# Mutating an antibody Fv against a DNA polymerase related protein

The binder covers a mostly helical surface of a DNA polymerase related protein from Saccharopolyspora erythraea, where an arginine-rich stretch lies beside hydrophobic helix faces and neighbouring strands. Every structure and binding outcome here is a computational prediction, not a measurement.

Target sequence: MRPEIVVCLGATAAQALMGSDFRISKERGVLLDFPEIAGVEPRPASLLATTHPSAVVRAPDRREAYRGLLSDLEVVAAALGS

Starting Fv: VH: EVQLQQSGAEIVRSGASVKLSCAASGFSLIIAMLHWVKQRPEQGLEWIGWIFDLIPATAYAPKFQGKATMTADTSSNTAYLQLSRLTSEDTAVYFCNGLFGSSPLEVEEYWGQGTTLTVSS VL: DVLMTQTPLSLPVSLGDQASISCRSSQSLADDDGYDSAEWYLQKPGQSPKLLIYKDSPDDSGVPDRFSGSGSGTDFTLKISRVEAEDLGVYYCFQTYGDLLTFGGGTKLEIK

Numbering is sequential along each chain. Binder residues are labelled heavy-chain or light-chain, and the residues they contact belong to the target. Each variant is built on and compared with the running best, initially the starting Fv.

## The heavy-chain loops and the target helices

Heavy-chain L99K mutates a CDR-H3 leucine resting against R62, R63 and Y66. As a result, much predicted affinity is lost. No reliable binding pose emerges, plausibly because lysine brings a positive charge next to the target's arginines.

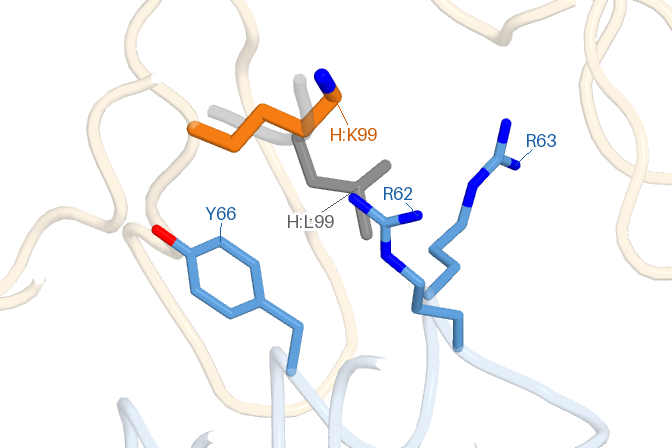
Heavy-chain L99K with target R62, R63 and Y66; in close-ups the old side chain is gray, the new one orange and the target blue. Only one of the repeated predictions is pictured each time, with dashes for its possible hydrogen bonds; the text follows the consensus of the predictions, so the two can differ.

Heavy-chain F52L shrinks a CDR-H2 residue lying against P53 and L69. The predicted binding outcome is a gain, and this becomes the running best. Leucine contacts L73 instead, while heavy-chain I31 reaches E74 and heavy-chain L54 reaches V76. Some contacts elsewhere disappear, but the smaller side chain may let the loops settle better along the helix.

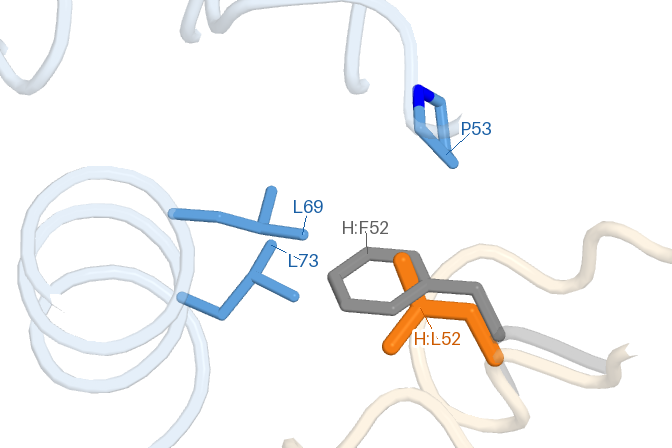
Heavy-chain F52L with target P53, L69 and L73.

Heavy-chain L99V shortens the leucine, now against R62 and Y66, and light-chain D59R reverses a CDR-L2 charge paired with R63. Grafting both onto the running best loosens its predicted grip. Valine touches R63 and Y66, while the arginine finds no stable partner. The broken salt bridge is a likely cost, though the mutations are not separated.

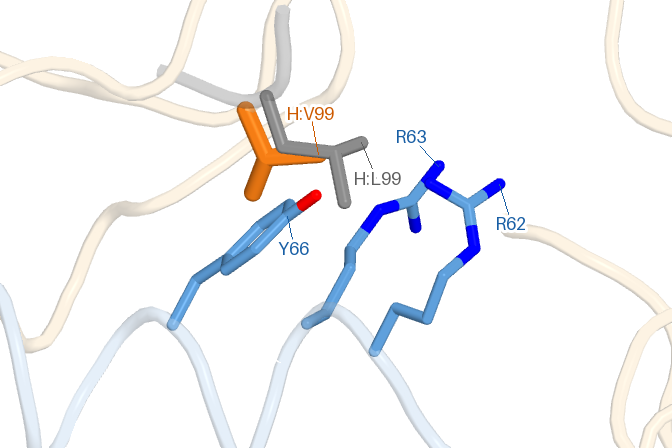
Heavy-chain L99V with target R62, R63 and Y66.

Light-chain G98A adds a methyl group to a CDR-L3 residue that only grazes R58. This mutant is predicted to be affinity-neutral. Alanine remains just as peripheral, so it probably has little to contribute.

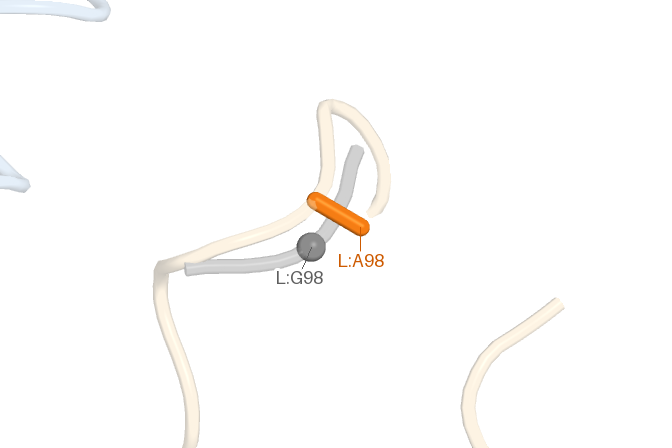
Light-chain G98A, with no target residue close enough to draw.

Heavy-chain L52Y, G101M and V107Y enlarge three residues: L52 contacts L73, G101 brushes L70, and V107 lies against Y66 and R67 with a backbone hydrogen bond to R63. Were the binder to take on all three, the expected result would be a large loss of binding. The model cannot place the variant with confidence. Crowding is plausible, but no single mutation can be blamed.

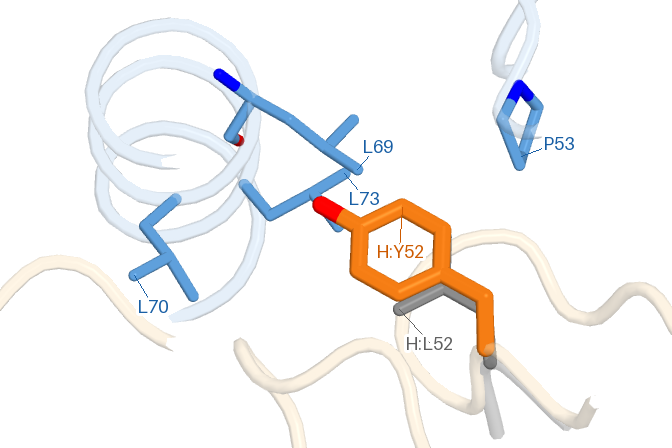
Heavy-chain L52Y on the earlier design's pose, with target P53, L69, L70 and L73.

## The light-chain contacts and the central patch

Heavy-chain W50D replaces a tryptophan on P53. Light-chain Y54F removes the hydroxyl from a framework tyrosine that lies against D61 and R62 and hydrogen-bonds to the backbone of A59, P60 and R62. With these mutations, predicted affinity is lost. The pose shifts: aspartate touches V57 and pairs with R62, and phenylalanine rests on R63. The new salt bridge apparently cannot repay the missing tryptophan surface and hydrogen bonds.

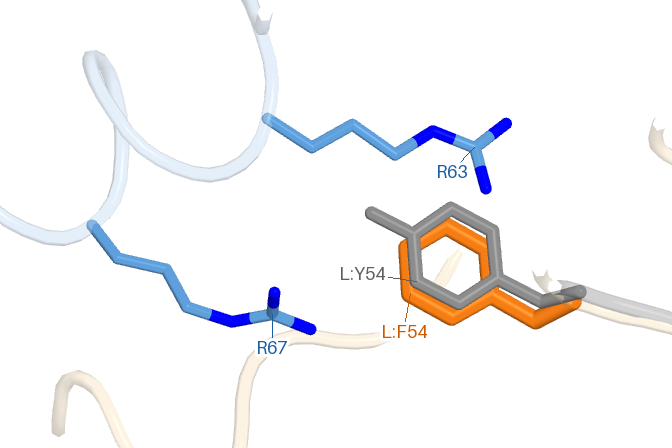
Light-chain Y54F with target R63 and R67.

Heavy-chain F100V changes a residue with no lasting target contact, and light-chain L101N makes a leucine on V57 polar. Against the running best, the computed outcome is a loss. Asparagine hardly reaches V57, and valine still has no partner. Weaker hydrophobic packing could explain this, as could altered support for CDR-H3.

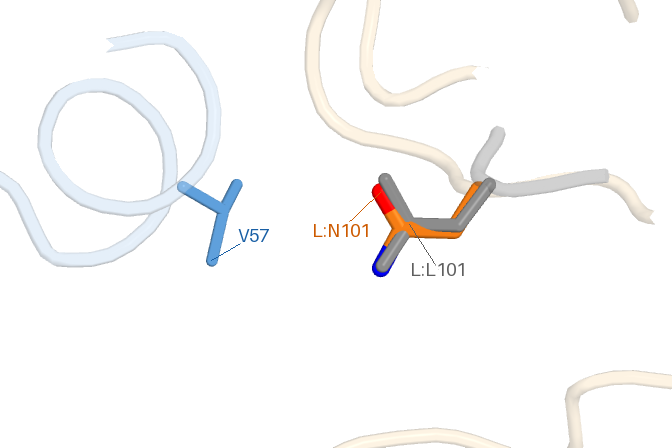
Light-chain L101N with target V57.

Heavy-chain M33F replaces a CDR-H1 methionine on P53 and Y66, while light-chain D31S changes a residue currently making no consistent contact. Adding the pair weakens the modelled grip. Serine stays unengaged, and phenylalanine extends the packing to V56, V57 and L69. Hydrogen bonds rearrange elsewhere, but the contacts do not clearly explain the loss.

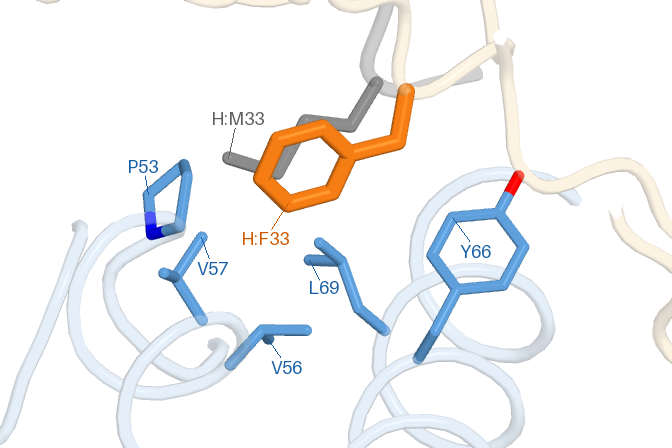
Heavy-chain M33F with target P53, V56, V57, Y66 and L69.

Heavy-chain L99I moves the branch point of the side chain beside R62 and Y66. The prediction classes it as affinity-neutral. Isoleucine keeps Y66 but loses R62, and nearby CDR-H3 residues add backbone hydrogen bonds to R67. A similarly sized hydrophobic residue seems sufficient here.

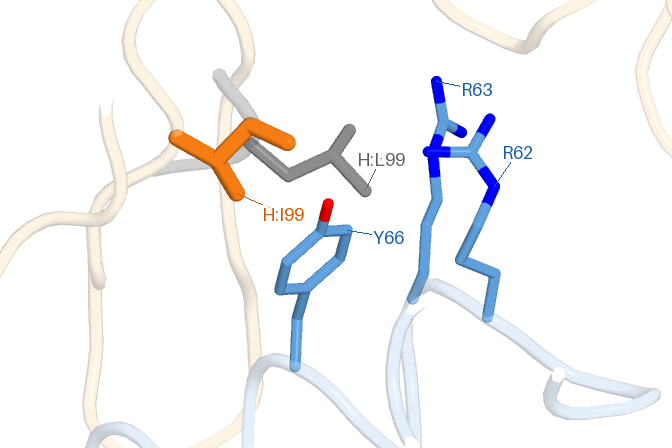
Heavy-chain L99I with target R62, R63 and Y66.

Heavy-chain I31N replaces an isoleucine on L70, L73 and E74, and heavy-chain L52F restores phenylalanine at the position touching L73. Taking on both is expected to cost binding. Asparagine keeps L70 and makes a backbone hydrogen bond to Y66, phenylalanine covers P53, L69 and L73, and heavy-chain L54 loses V76. This resembles the starting arrangement and fits a preference for leucine at 52, although I31N may contribute.

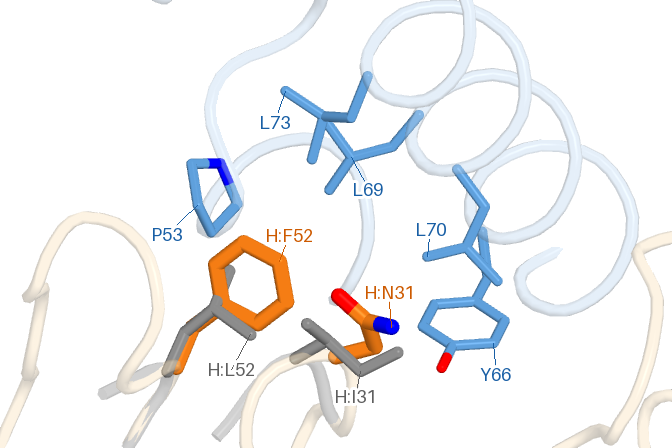
Heavy-chain L52F and I31N with target P53, Y66, L69, L70 and L73.

Heavy-chain M33F now appears alone, again replacing the methionine on P53 and Y66. As a result, computed affinity falls. The ring adds V56 and V57, while heavy-chain L99 loses R62 and light-chain Y54 changes hydrogen-bond partners. In this background, the ring may unsettle its neighbours more than it helps.

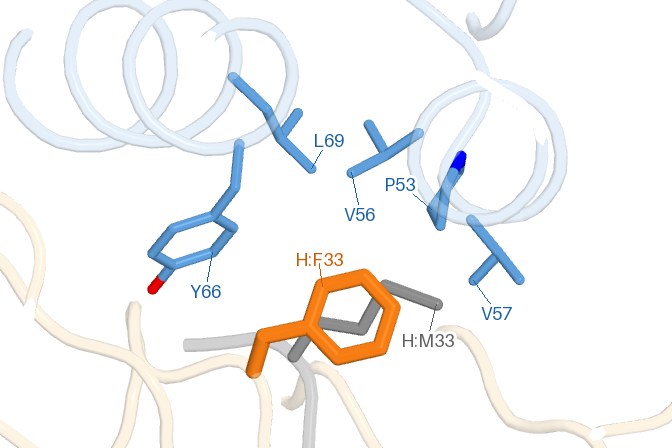
Heavy-chain M33F with target P53, V56, V57, Y66 and L69.

Heavy-chain L52M changes the L73 contact, heavy-chain E106D shortens a residue with no regular target partner, and light-chain Y54R replaces the tyrosine bonded to the loop around P60. The predicted outcome is a large loss. No dependable pose is found. Placing arginine near R62 and R63 is a plausible cause, though it is not isolated.

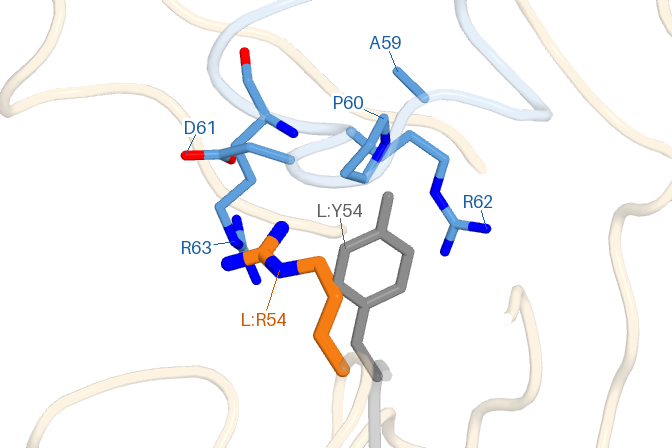
Light-chain Y54R with target A59, P60, D61, R62 and R63.

## CDR-H2, CDR-H3 and the surrounding contacts

Heavy-chain L54G removes a side chain on L73, V76 and A77, heavy-chain P56G replaces a proline without stable target contact, and light-chain D59Y replaces the partner of R63. Grafting these on loosens the predicted grip. Neither glycine engages the target, and tyrosine lies against R63 without a salt bridge. Lost packing, lost charge pairing and a floppier loop could each matter.

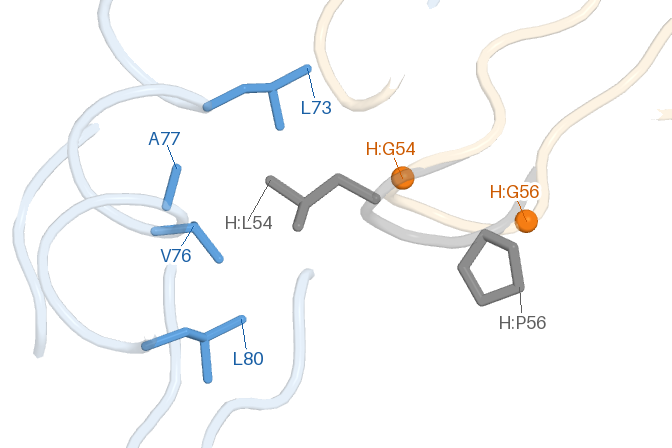
Heavy-chain L54G and P56G with target L73, V76, A77 and L80.

Heavy-chain M33F, at the P53 and Y66 contact, is paired with heavy-chain G101L, at the glycine skimming L70. This variant is predicted to be affinity-enhancing, and it becomes the running best. Phenylalanine contacts P53, V57, Y66 and L69, while leucine spreads across R67, L70, S71 and E74. Since M33F alone is unfavorable, the leucine probably supplies or enables the gain by covering helix surface that glycine cannot reach. It is not tested alone.

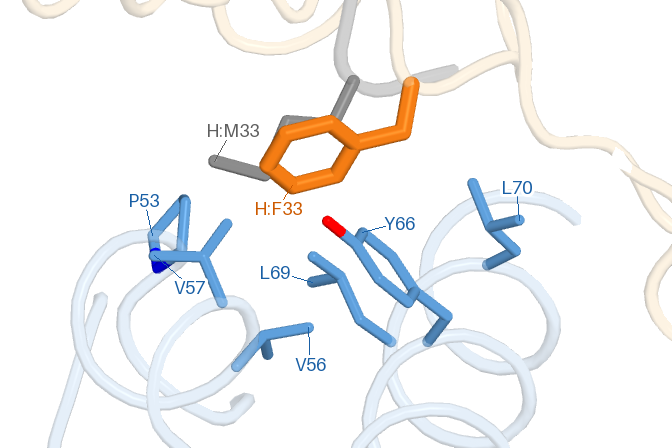
Heavy-chain M33F with target P53, V56, V57, Y66, L69 and L70.

Heavy-chain L101R replaces that leucine on R67, L70, S71 and E74. Light-chain G98V enlarges the glycine grazing R58, and light-chain D99S removes a charge paired with R58. Were the binder to take on these, the model expects essentially no change in binding. Arginine covers the same residues and pairs with E74, but sits near the like charge of R67. Valine has no lasting contact and serine scarcely meets R58, so gains and costs may cancel.

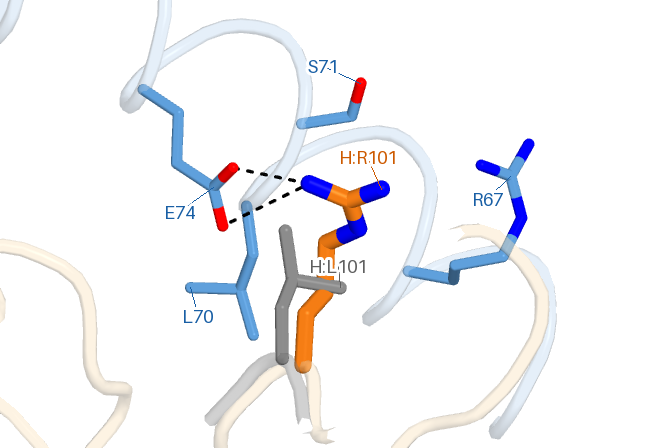
Heavy-chain L101R with target R67, L70, S71 and E74.

Heavy-chain I55L reshapes a residue on L9 and L73, and light-chain D31A replaces an aspartate just brushing P60. Predicted affinity is neither gained nor lost. Leucine adds V7 and alanine settles against P60, while heavy-chain L54 loses A77. These small packing changes seem to balance.

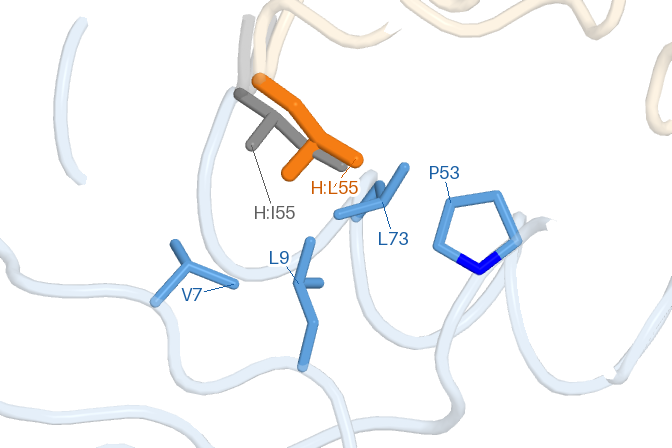
Heavy-chain I55L with target V7, L9, P53 and L73.

Heavy-chain I55L, at the L9 and L73 contact, is combined with light-chain T96S and Y97R. The threonine touches R62 and hydrogen-bonds to the V57 backbone, while the tyrosine has no persistent contact. The computed outcome is a gain, giving a new running best. Leucine contacts V7, L9 and P53, serine keeps the hydrogen bond and lies against V57, and arginine reaches P60. The earlier neutral variant containing I55L suggests that the CDR-L3 pair helps, but individual credit is uncertain.

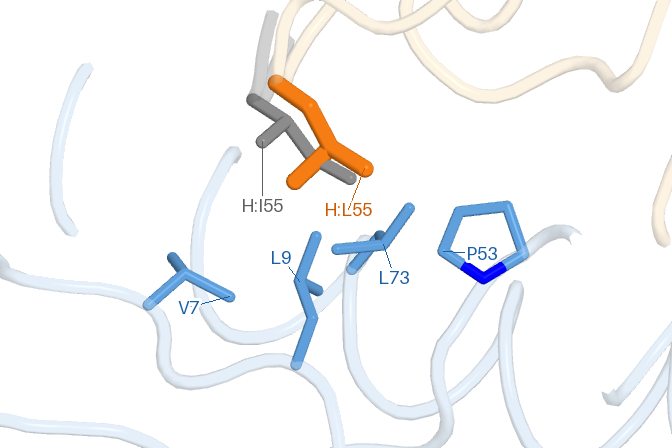
Heavy-chain I55L with target V7, L9, P53 and L73.

Heavy-chain F33Y adds a hydroxyl to the ring among P53, V57, Y66 and L69. Grafting it onto the running best loosens the predicted grip. Tyrosine touches V56 and hydrogen-bonds to the P53 backbone, but heavy-chain L52 loses L69 and heavy-chain P104 loses its backbone bond to R67. Accommodating the hydroxyl in this hydrophobic patch may disturb the surrounding fit.

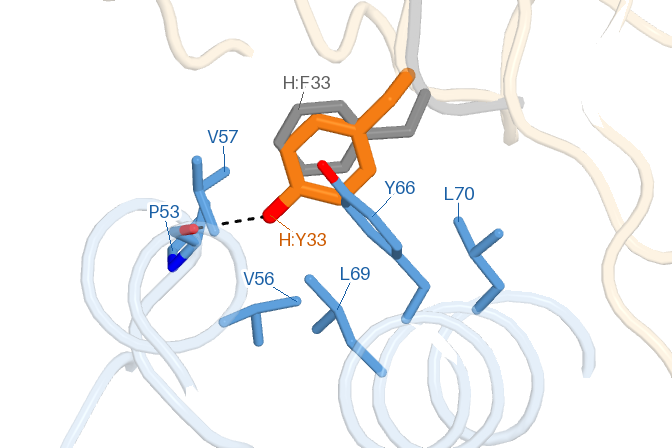
Heavy-chain F33Y with target P53, V56, V57, Y66, L69 and L70.

## The whole interface

The overall best carries heavy-chain M33F, F52L, I55L and G101L with light-chain T96S and Y97R. It is predicted to bind far better than the starting Fv, with moderate confidence in the modelled interface.

Final Fv: VH: EVQLQQSGAEIVRSGASVKLSCAASGFSLIIAFLHWVKQRPEQGLEWIGWILDLLPATAYAPKFQGKATMTADTSSNTAYLQLSRLTSEDTAVYFCNGLFLSSPLEVEEYWGQGTTLTVSS VL: DVLMTQTPLSLPVSLGDQASISCRSSQSLADDDGYDSAEWYLQKPGQSPKLLIYKDSPDDSGVPDRFSGSGSGTDFTLKISRVEAEDLGVYYCFQSRGDLLTFGGGTKLEIK

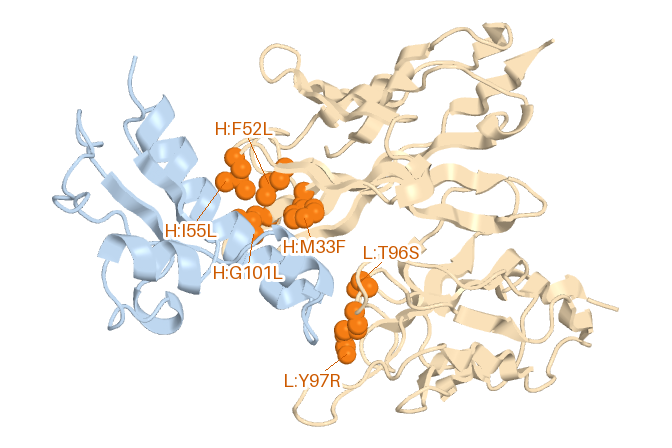
The final complex, with the target pale blue, the binder pale orange and side chains that differ from the start as orange spheres.

The predictions favor hydrophobic heavy-chain coverage of target P53, V57, Y66, L69, L70 and L73. That means leucine at 52 and 54, leucine or isoleucine at 55 and 99, and retaining I31 and W50. Phenylalanine at 33 is favored only alongside a long side chain at 101, such as leucine.

On the light chain, they favor polar partners for target D61, R62 and R63: K55, E39 and D59 for salt bridges, and Y54 for hydrogen bonds. Light-chain S96, R97 and L101 complete the cover over V57 and P60.

The predictions argue against lysine at heavy-chain 99 and tyrosine at heavy-chain 33. Less certainly, because the mutations come in groups, they also disfavor positive charges facing R62 and R63, and replacing hydrophobic contacts with glycine or short polar residues.